Interviewer: A phenylalanine sits among lysines on a helical face of our target, a HEPN domain-containing protein from unclassified Methanosarcinaceae.

The target reads: MGKNIKGQDLQSDFKPIHFLYISKYLFKVAQNDCPIPDSAYRSAISRAYYAAFLEARSYAANRMDFSSSKTGKDHTILANFYKKSKEHSVQDIGDYLFKLKKWRLISDYDIPAEYSVPIKEQAKDAILHSIQIFSKLRSMN

The starting 65-residue minibinder reads: MKTFKDSFSEAYRRKARDLIWFYSVDGDKSSVLRFIPEFSKEEKEEFLKGLEAYDKGELKDLKIE

Co-folded model of the target and the binder:
Amino acid sequence: MGKNIKGQDLQSDFKPIHFLYISKYLFKVAQNDCPIPDSAYRSAISRAYYAAFLEARSYAANRMDFSSSKTGKDHTILANFYKKSKEHSVQDIGDYLFKLKKWRLISDYDIPAEYSVPIKEQAKDAILHSIQIFSKLRSMN
Amino acid sequence: MKTFKDSFSEAYRRKARDLIWFYSVDGDKSSVLRFIPEFSKEEKEEFLKGLEAYDKGELKDLKIE
């Protein structure tokens, strides 16, 4: 266990894929007598996006000449960055990030949340898209 | 069986594990099958065997990873 210095986490066990683990856990919880299943599904969607976003941003910054804006604009900038690639498999990462971003915004802010499919199916799609982004990034190494 | 699993990429093995875990929670085979279009014919066959092994109770204590 590391020490923190004045509100910074200078040593962390956190990795972006841990948000995907939490997303999967919340999906499972929502189906097992959860008193607040819609909240669990909404949270699963949000965490599935953030897992993929953080991993894809780290990969792009470290391997692909991406410059973070260091603001919330990165959500759009990053998806566009991947979409502009000449490689179809890389373009797919951008497409998936756009879909996940849209679903995350609904999940985080809309009351009620209105998806084009029932919320369980939306959470399933979000987790599967996030899994796919991690898989595509592993294949690029 | 020989070293067929040695020919499968780490990306395949990790994604296949993730999808079998998801199937174990959700129960919808078609959902996970939509997410393997890039698997080779051999990888798809192995993945289907994994889903069948889960259905037969041969895969237990699947972990969130």

Designer: All structures and binding effects here are computed, not measured. Substitutions are always in the binder, and the partners they touch belong to the target.

Interviewer: First come R14Y and K15Q. Arg14 rests against like-charged Arg138, while Lys15 hydrogen-bonds to Gln132 and touches Ser135. How is the bound state affected?

Designer: It is predicted to be greatly destabilised. No reliable pose emerges to show why.

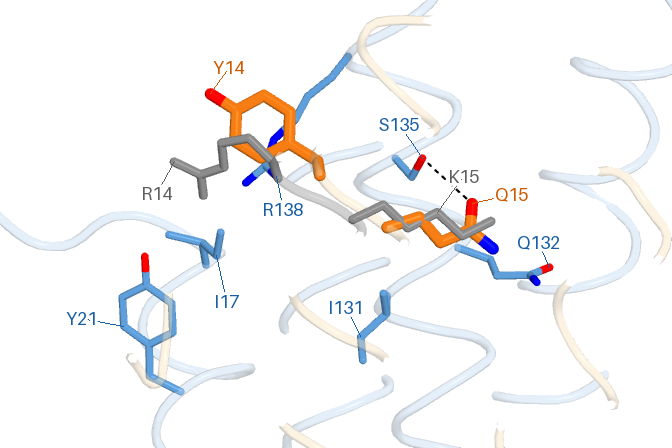
R14Y and K15Q near target Gln132, Ser135 and Arg138, with old side chains gray, new ones orange and target residues blue. Here and below, any dashes link polar atoms that lie close in one sampled model; the text counts only contacts that most of the models share.

Interviewer: Could R14E, K15L and F22L tighten the hold? Phe22 nestles among Phe27, Lys124, Ile127 and Leu128.

Designer: No, the predicted hold is far looser, with no dependable pose. Leucine may underfill that largely hydrophobic patch, though its effect is not isolated.

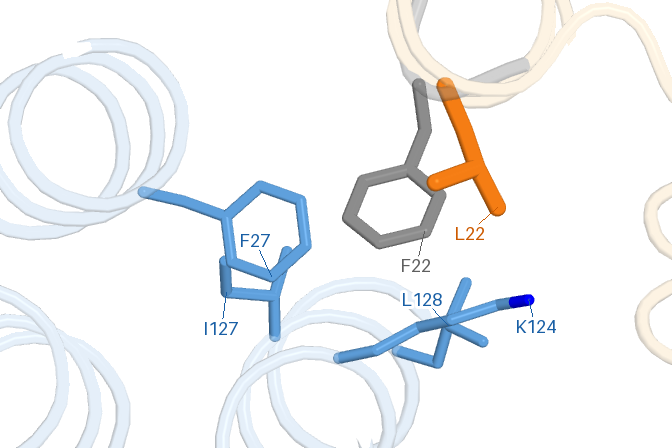
F22L among target Phe27, Lys124, Ile127 and Leu128.

Interviewer: Is the D26A, E38L, E65R variant going to bind worse? Asp26 touches Phe27 and salt-bridges Lys124; both glutamates only graze the target.

Designer: Yes, far worse in prediction, and its placement is uncertain. Removing acids probably suits this lysine-rich face poorly.

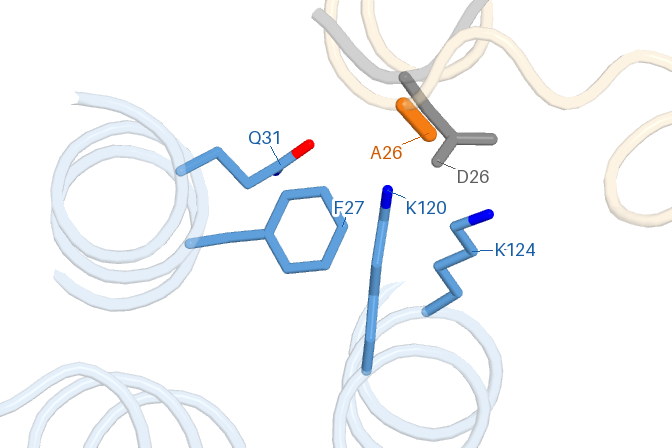
D26A beside target Phe27 and Lys124.

Interviewer: Would D18N, R34N and E38D improve the binder? Asp18 pairs with Lys24 and touches Ile131, Arg34 pairs with Asp125, and Glu38 is peripheral.

Designer: Probably not; it looks far worse, lacking a convincing pose. Neutral asparagines cannot keep those salt bridges, which may be why.

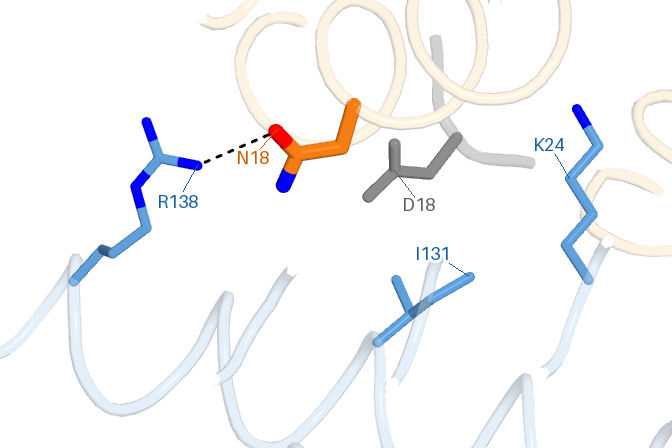
D18N near target Lys24 and Ile131.

Interviewer: What do R14L and K15N, replacing the residues against Arg138, Gln132 and Ser135, do to the bound state?

Designer: They sharply destabilise it in the model, leaving the pose unresolved. Shorter side chains may miss those partners.

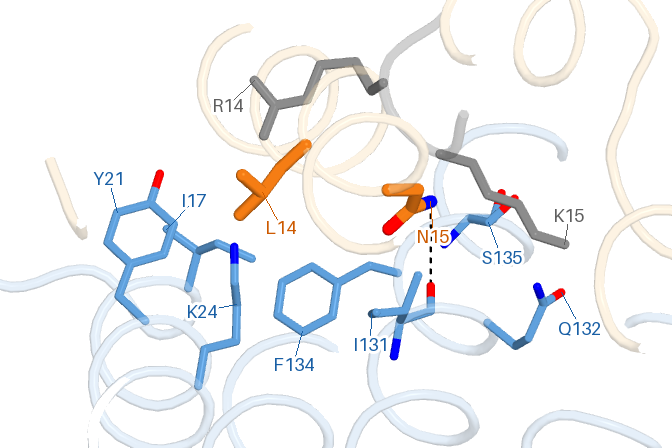
R14L and K15N near target Ile131, Gln132 and Ser135.

Interviewer: Could K15L, V25A and I64P give a tighter hold? Lys15 bonds to Gln132, Val25 touches Phe27 and Lys28, and Ile64 meets Tyr21, Lys24 and Tyr25.

Designer: Yes, a tighter hold is predicted, and this replaces the starting design as the baseline. Leu15 lies against Gln132 and Ser135, and Ala25 against Lys24. Pro64 meets Ile17 and Tyr21, with a backbone hydrogen bond to the latter. Binder Trp21 gains Leu20 and Tyr21, while binder Asp18 loses its partners. The helix may sit better, but no single substitution earns the credit.

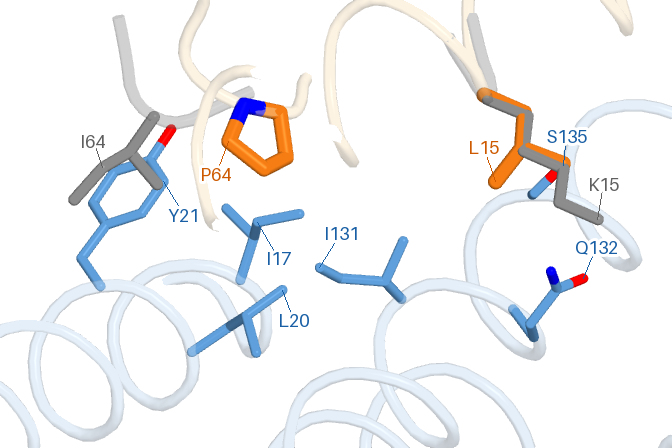
I64P and K15L near target Ile17, Tyr21, Gln132 and Ser135, with the old binder laid onto the new pose.

Interviewer: Will A25V and P64I bind worse? They undo the alanine on Lys24 and the proline on Ile17 and Tyr21.

Designer: Yes, predicted binding is far worse, with no trustworthy pose. Leu15 alone seems insufficient; Ala25, Pro64 or both matter.

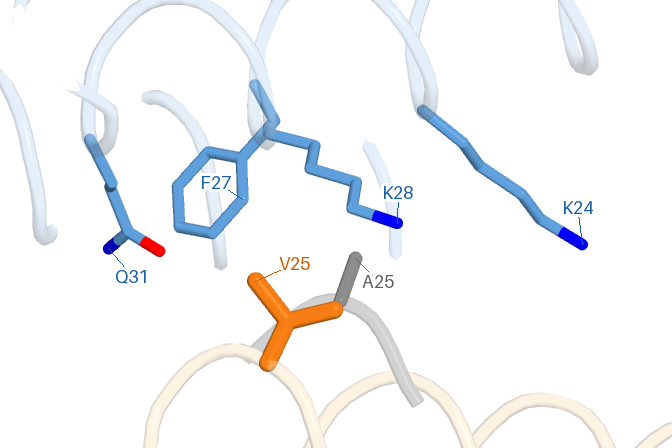
A25V near target Lys24, Phe27 and Lys28.

Interviewer: Would A11N with P64L help? Ala11 brushes Ser135 and Ser139, and Pro64 sits on Ile17 and Tyr21.

Designer: Probably not; it looks much worse. Asn11 reaches Ser139, and Leu64 keeps proline's partners and adds Leu20, but binder Lys63 leaves Tyr21. Proline's rigidity may matter more than extra contact.

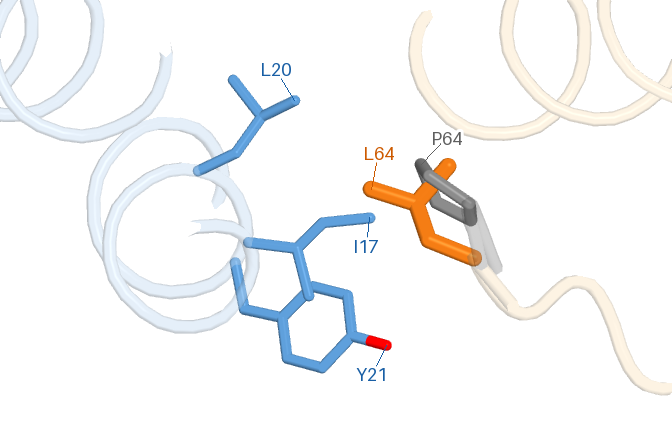
P64L against target Ile17, Leu20 and Tyr21.

Interviewer: How would you characterise the impact of F35Y and E52D? Phe35 lies on Leu128, His129 and Gln132; Glu52 has no steady partner.

Designer: The modelled bound state is stabilised, and both join the baseline. Tyr35 keeps the ring contacts and adds a hydrogen bond to His129. That is the likelier cause, since Asp52 remains unengaged.

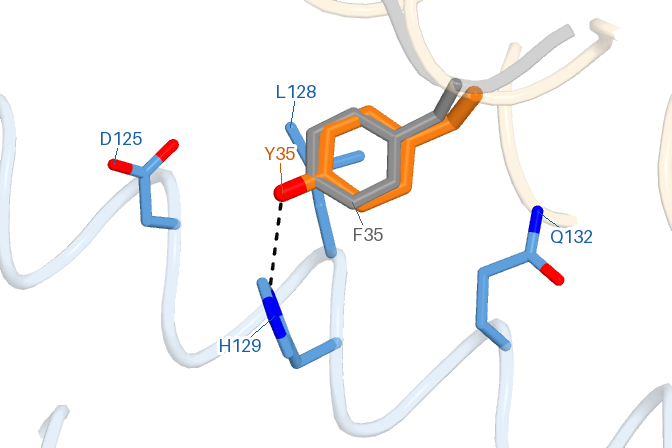
F35Y beside target Leu128, His129 and Gln132.

Interviewer: Could F22D and A25Q strengthen the grip? Phe22 occupies the Phe27 patch; Ala25 now touches Lys24 and Lys28, with a backbone bond to Gln31.

Designer: No, a far looser hold is expected, and no clear pose forms. Burying a charge among hydrophobic residues is probably costly, and glutamine may crowd its neighbours.

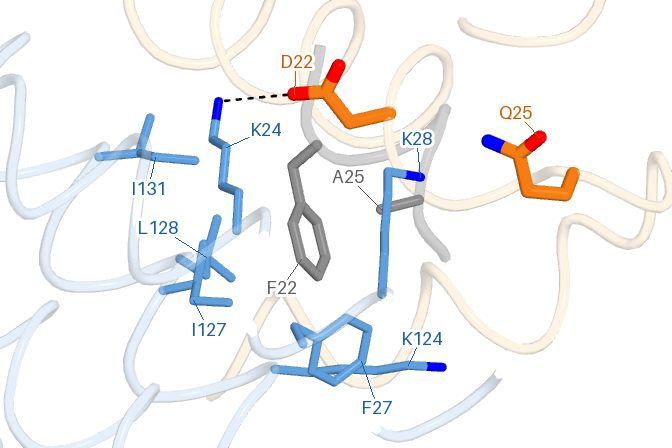
F22D and A25Q near target Lys24, Phe27, Ile127 and Leu128.

Interviewer: Is D26M with E65Q going to bind worse? Asp26 pairs with Lys124, while Glu65 skims Ile17 and Arg138.

Designer: Yes, worse by prediction. Met26 touches Phe27, Lys124 and Leu128, and Gln65 makes a backbone bond to Arg138. These apparently cannot repay losing the salt bridge and binder Ser31's hydrogen bond to Lys124.

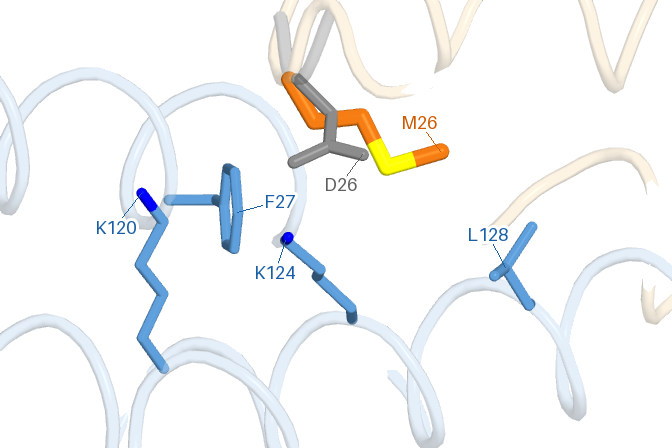
D26M near target Phe27, Lys124 and Leu128.

Interviewer: Would W21Y and Y35E make it better? Trp21 spans target Leu20, Tyr21, Lys24 and Ile131; Tyr35 covers Leu128, His129 and Gln132.

Designer: Probably not; it looks far worse, without a credible pose. Shrinking one aromatic and removing another plausibly sacrifices too much packing.

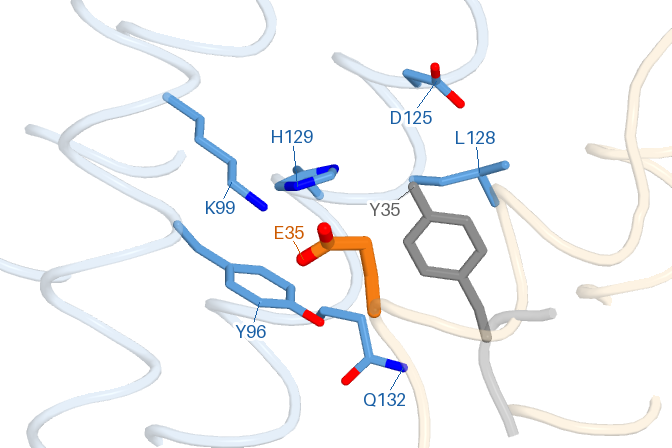
Y35E near target Asp125, Leu128 and His129, with the variant laid onto the earlier design's pose.

Interviewer: How do S24D, A25D and P64Y affect the bound state? Ser24 hydrogen-bonds to target Lys24, Ala25 touches that lysine, and Pro64 meets Ile17 and Tyr21.

Designer: The prediction is strong destabilisation, with no settled pose. Acids near lysines sound attractive, but fit or loop shape may count for more.

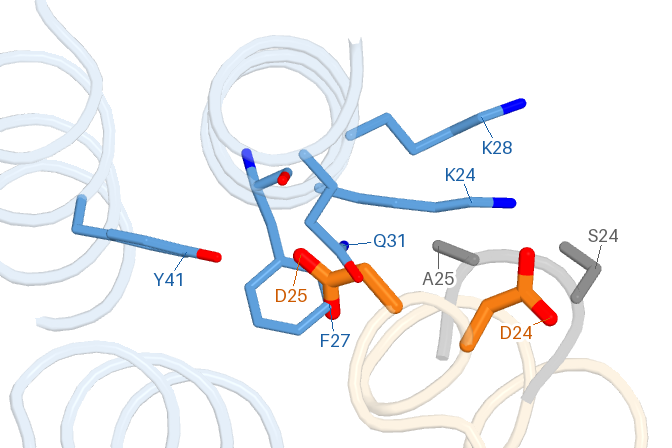
S24D and A25D near target Lys24 and Lys28, with the variant laid onto the earlier design's pose.

Interviewer: Could K2F and Y12Q tighten the hold? Neither Lys2 nor Tyr12 touches the target consistently.

Designer: Yes, the computed hold is tighter, so both enter the baseline. Neither new residue has a steady partner, so contacts do not explain the gain.

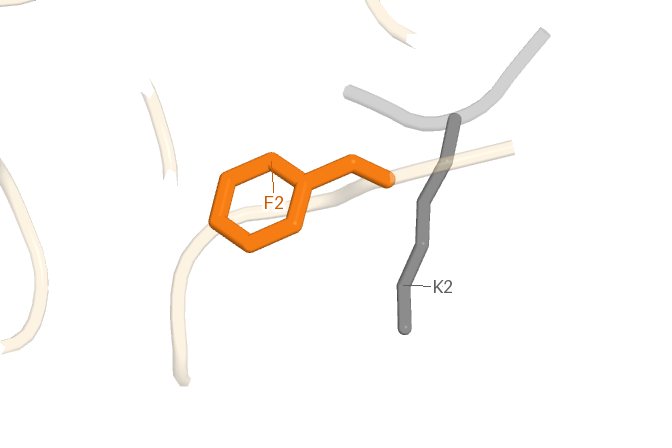
K2F, with no target residue close enough to draw.

Interviewer: Will the R14F, D28E, Y35N variant bind worse? Arg14 touches Arg138, Asp28 pairs with Lys124, and Tyr35 now hydrogen-bonds to both Asp125 and His129.

Designer: Yes, much worse as modelled. Phe14 still meets Arg138, and Glu28 keeps the bridge but nears like-charged Glu121. Asn35 retains Leu128 and Gln132 but loses Asp125 and His129, a likely contributor.

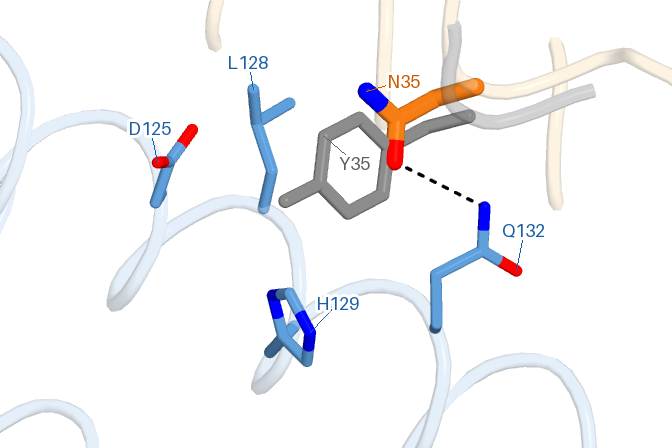
Y35N beside target Asp125, Leu128, His129 and Gln132.

Interviewer: Would V32L, K63E and P64E be an improvement? Val32 grazes Leu128, Lys63 touches Tyr21, and Pro64 meets Ile17 and Tyr21.

Designer: Probably not; this trial looks far worse. Leu32 stays marginal, neither glutamate holds contact, and binder Asp61 loses a bridge to Lys24. The tail seems to let go.

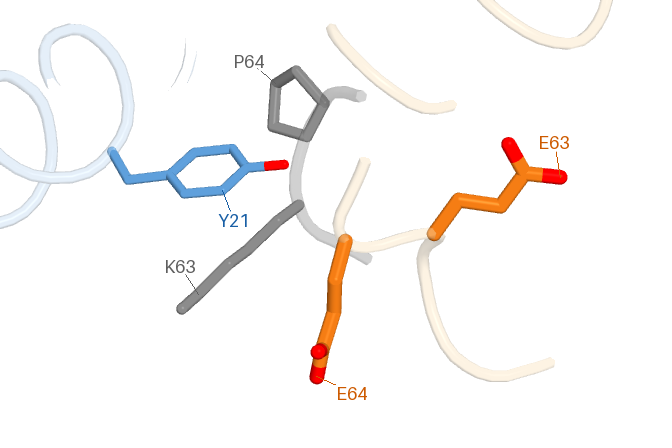
K63E and P64E near target Tyr21, with the old binder laid onto the new pose.

Interviewer: What happens to the bound state with R14G and V32N? Arg14 leans on Arg138, and Val32 hardly reaches Leu128.

Designer: It is heavily destabilised in prediction. Gly14 loses contact and Asn32 only brushes Lys124. Binder Asp28 loses its bridge, and binder Tyr35 its bonds to Asp125 and His129. Both substitutions may weaken their helices.

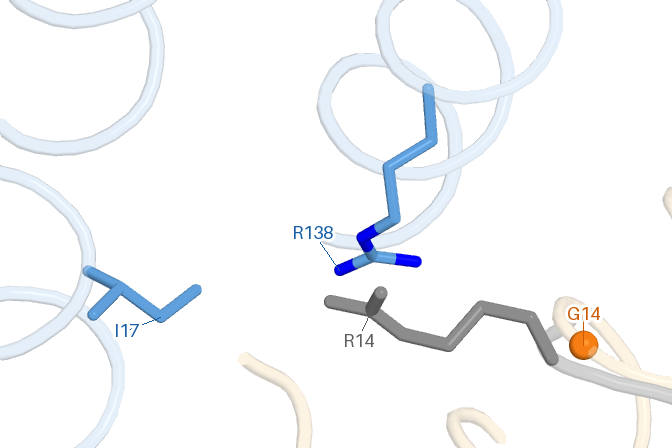
R14G near target Ile17 and Arg138.

Interviewer: Could R14D, R34Y and Y35R hold tighter? Arg14 faces Arg138, Arg34 pairs with Asp125, and Tyr35 bonds to Asp125 and His129.

Designer: No, the expected hold is far looser. Asp14 bridges to Arg138 and Arg35 to Asp125, but Tyr34 disengages, position 35 loses His129, and binder Asp61 loses Lys24. The new charge pairs apparently cannot compensate.

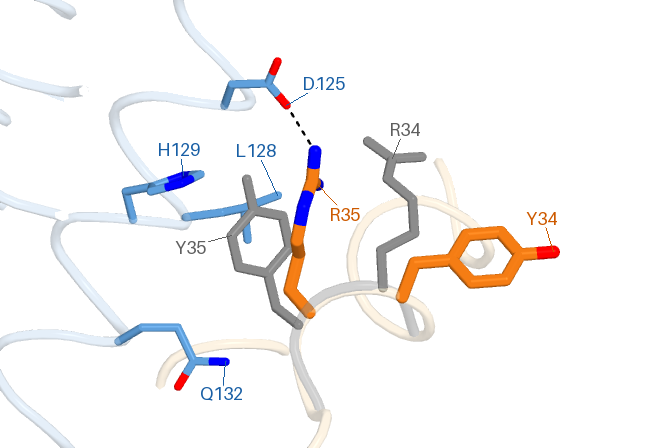
R34Y and Y35R near target Asp125, Leu128 and His129.

Interviewer: Is the D26E, E38A, E65Q variant going to bind worse? Asp26 pairs with Lys124, Glu38 now pairs with Lys136 near target Asp92, and Glu65 is marginal.

Designer: Yes, far worse by prediction. Glu26 keeps aspartate's contacts and Gln65 stays marginal, so suspicion falls on Ala38 losing the bridge, though nothing isolates it.

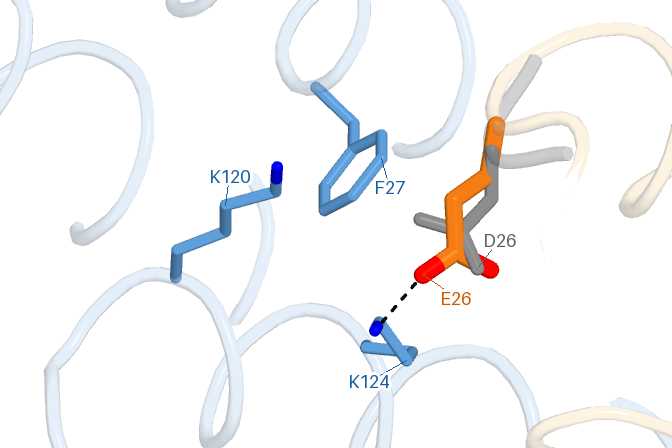
D26E beside target Phe27 and Lys124.

Interviewer: Which design comes out best overall?

Designer: The baseline carrying K2F, Y12Q, K15L, V25A, F35Y, E52D and I64P. It is predicted to bind far better than the start, with a confidently modelled interface.

Its sequence is: MFTFKDSFSEAQRRLARDLIWFYSADGDKSSVLRYIPEFSKEEKEEFLKGLDAYDKGELKDLKPE

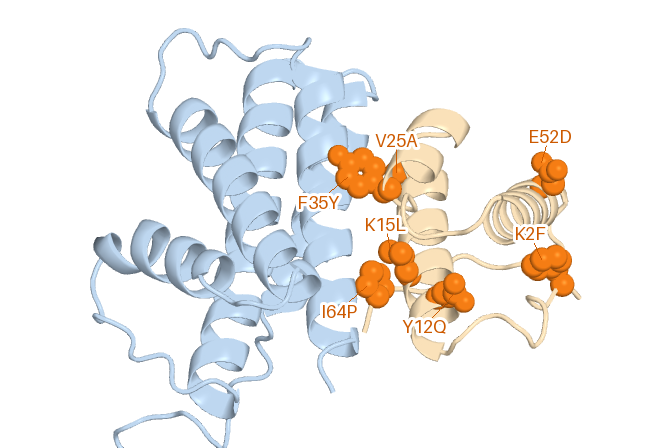
The final complex, with the target pale blue, the binder pale orange and side chains differing from the start as orange spheres.

Interviewer: So what does this target want from a binder?

Designer: The predictions favour three aromatics: Trp21 against target Leu20, Tyr21 and Ile131, Phe22 in the Phe27 patch, and Tyr35 lying on Leu128 while bonding to Asp125 and His129. Around them they favour complementary polar groups, with binder Asp26, Asp28 and Ser31 at Lys124, Arg34 at Asp125, Glu38 at Lys136, and Ser24 and Asp61 at Lys24. Leucine at binder position 15, small alanine at 25 and rigid proline at 64 do well together.

They disfavour shrinking the aromatics, trading salt bridges for hydrophobic contact, and putting acids at binder positions 22, 24, 25, 35, 63 or 64. Every trial replacing binder Arg14 also fares badly, despite its like-charged partner. Since the substitutions come in groups, each single-position preference remains an inference.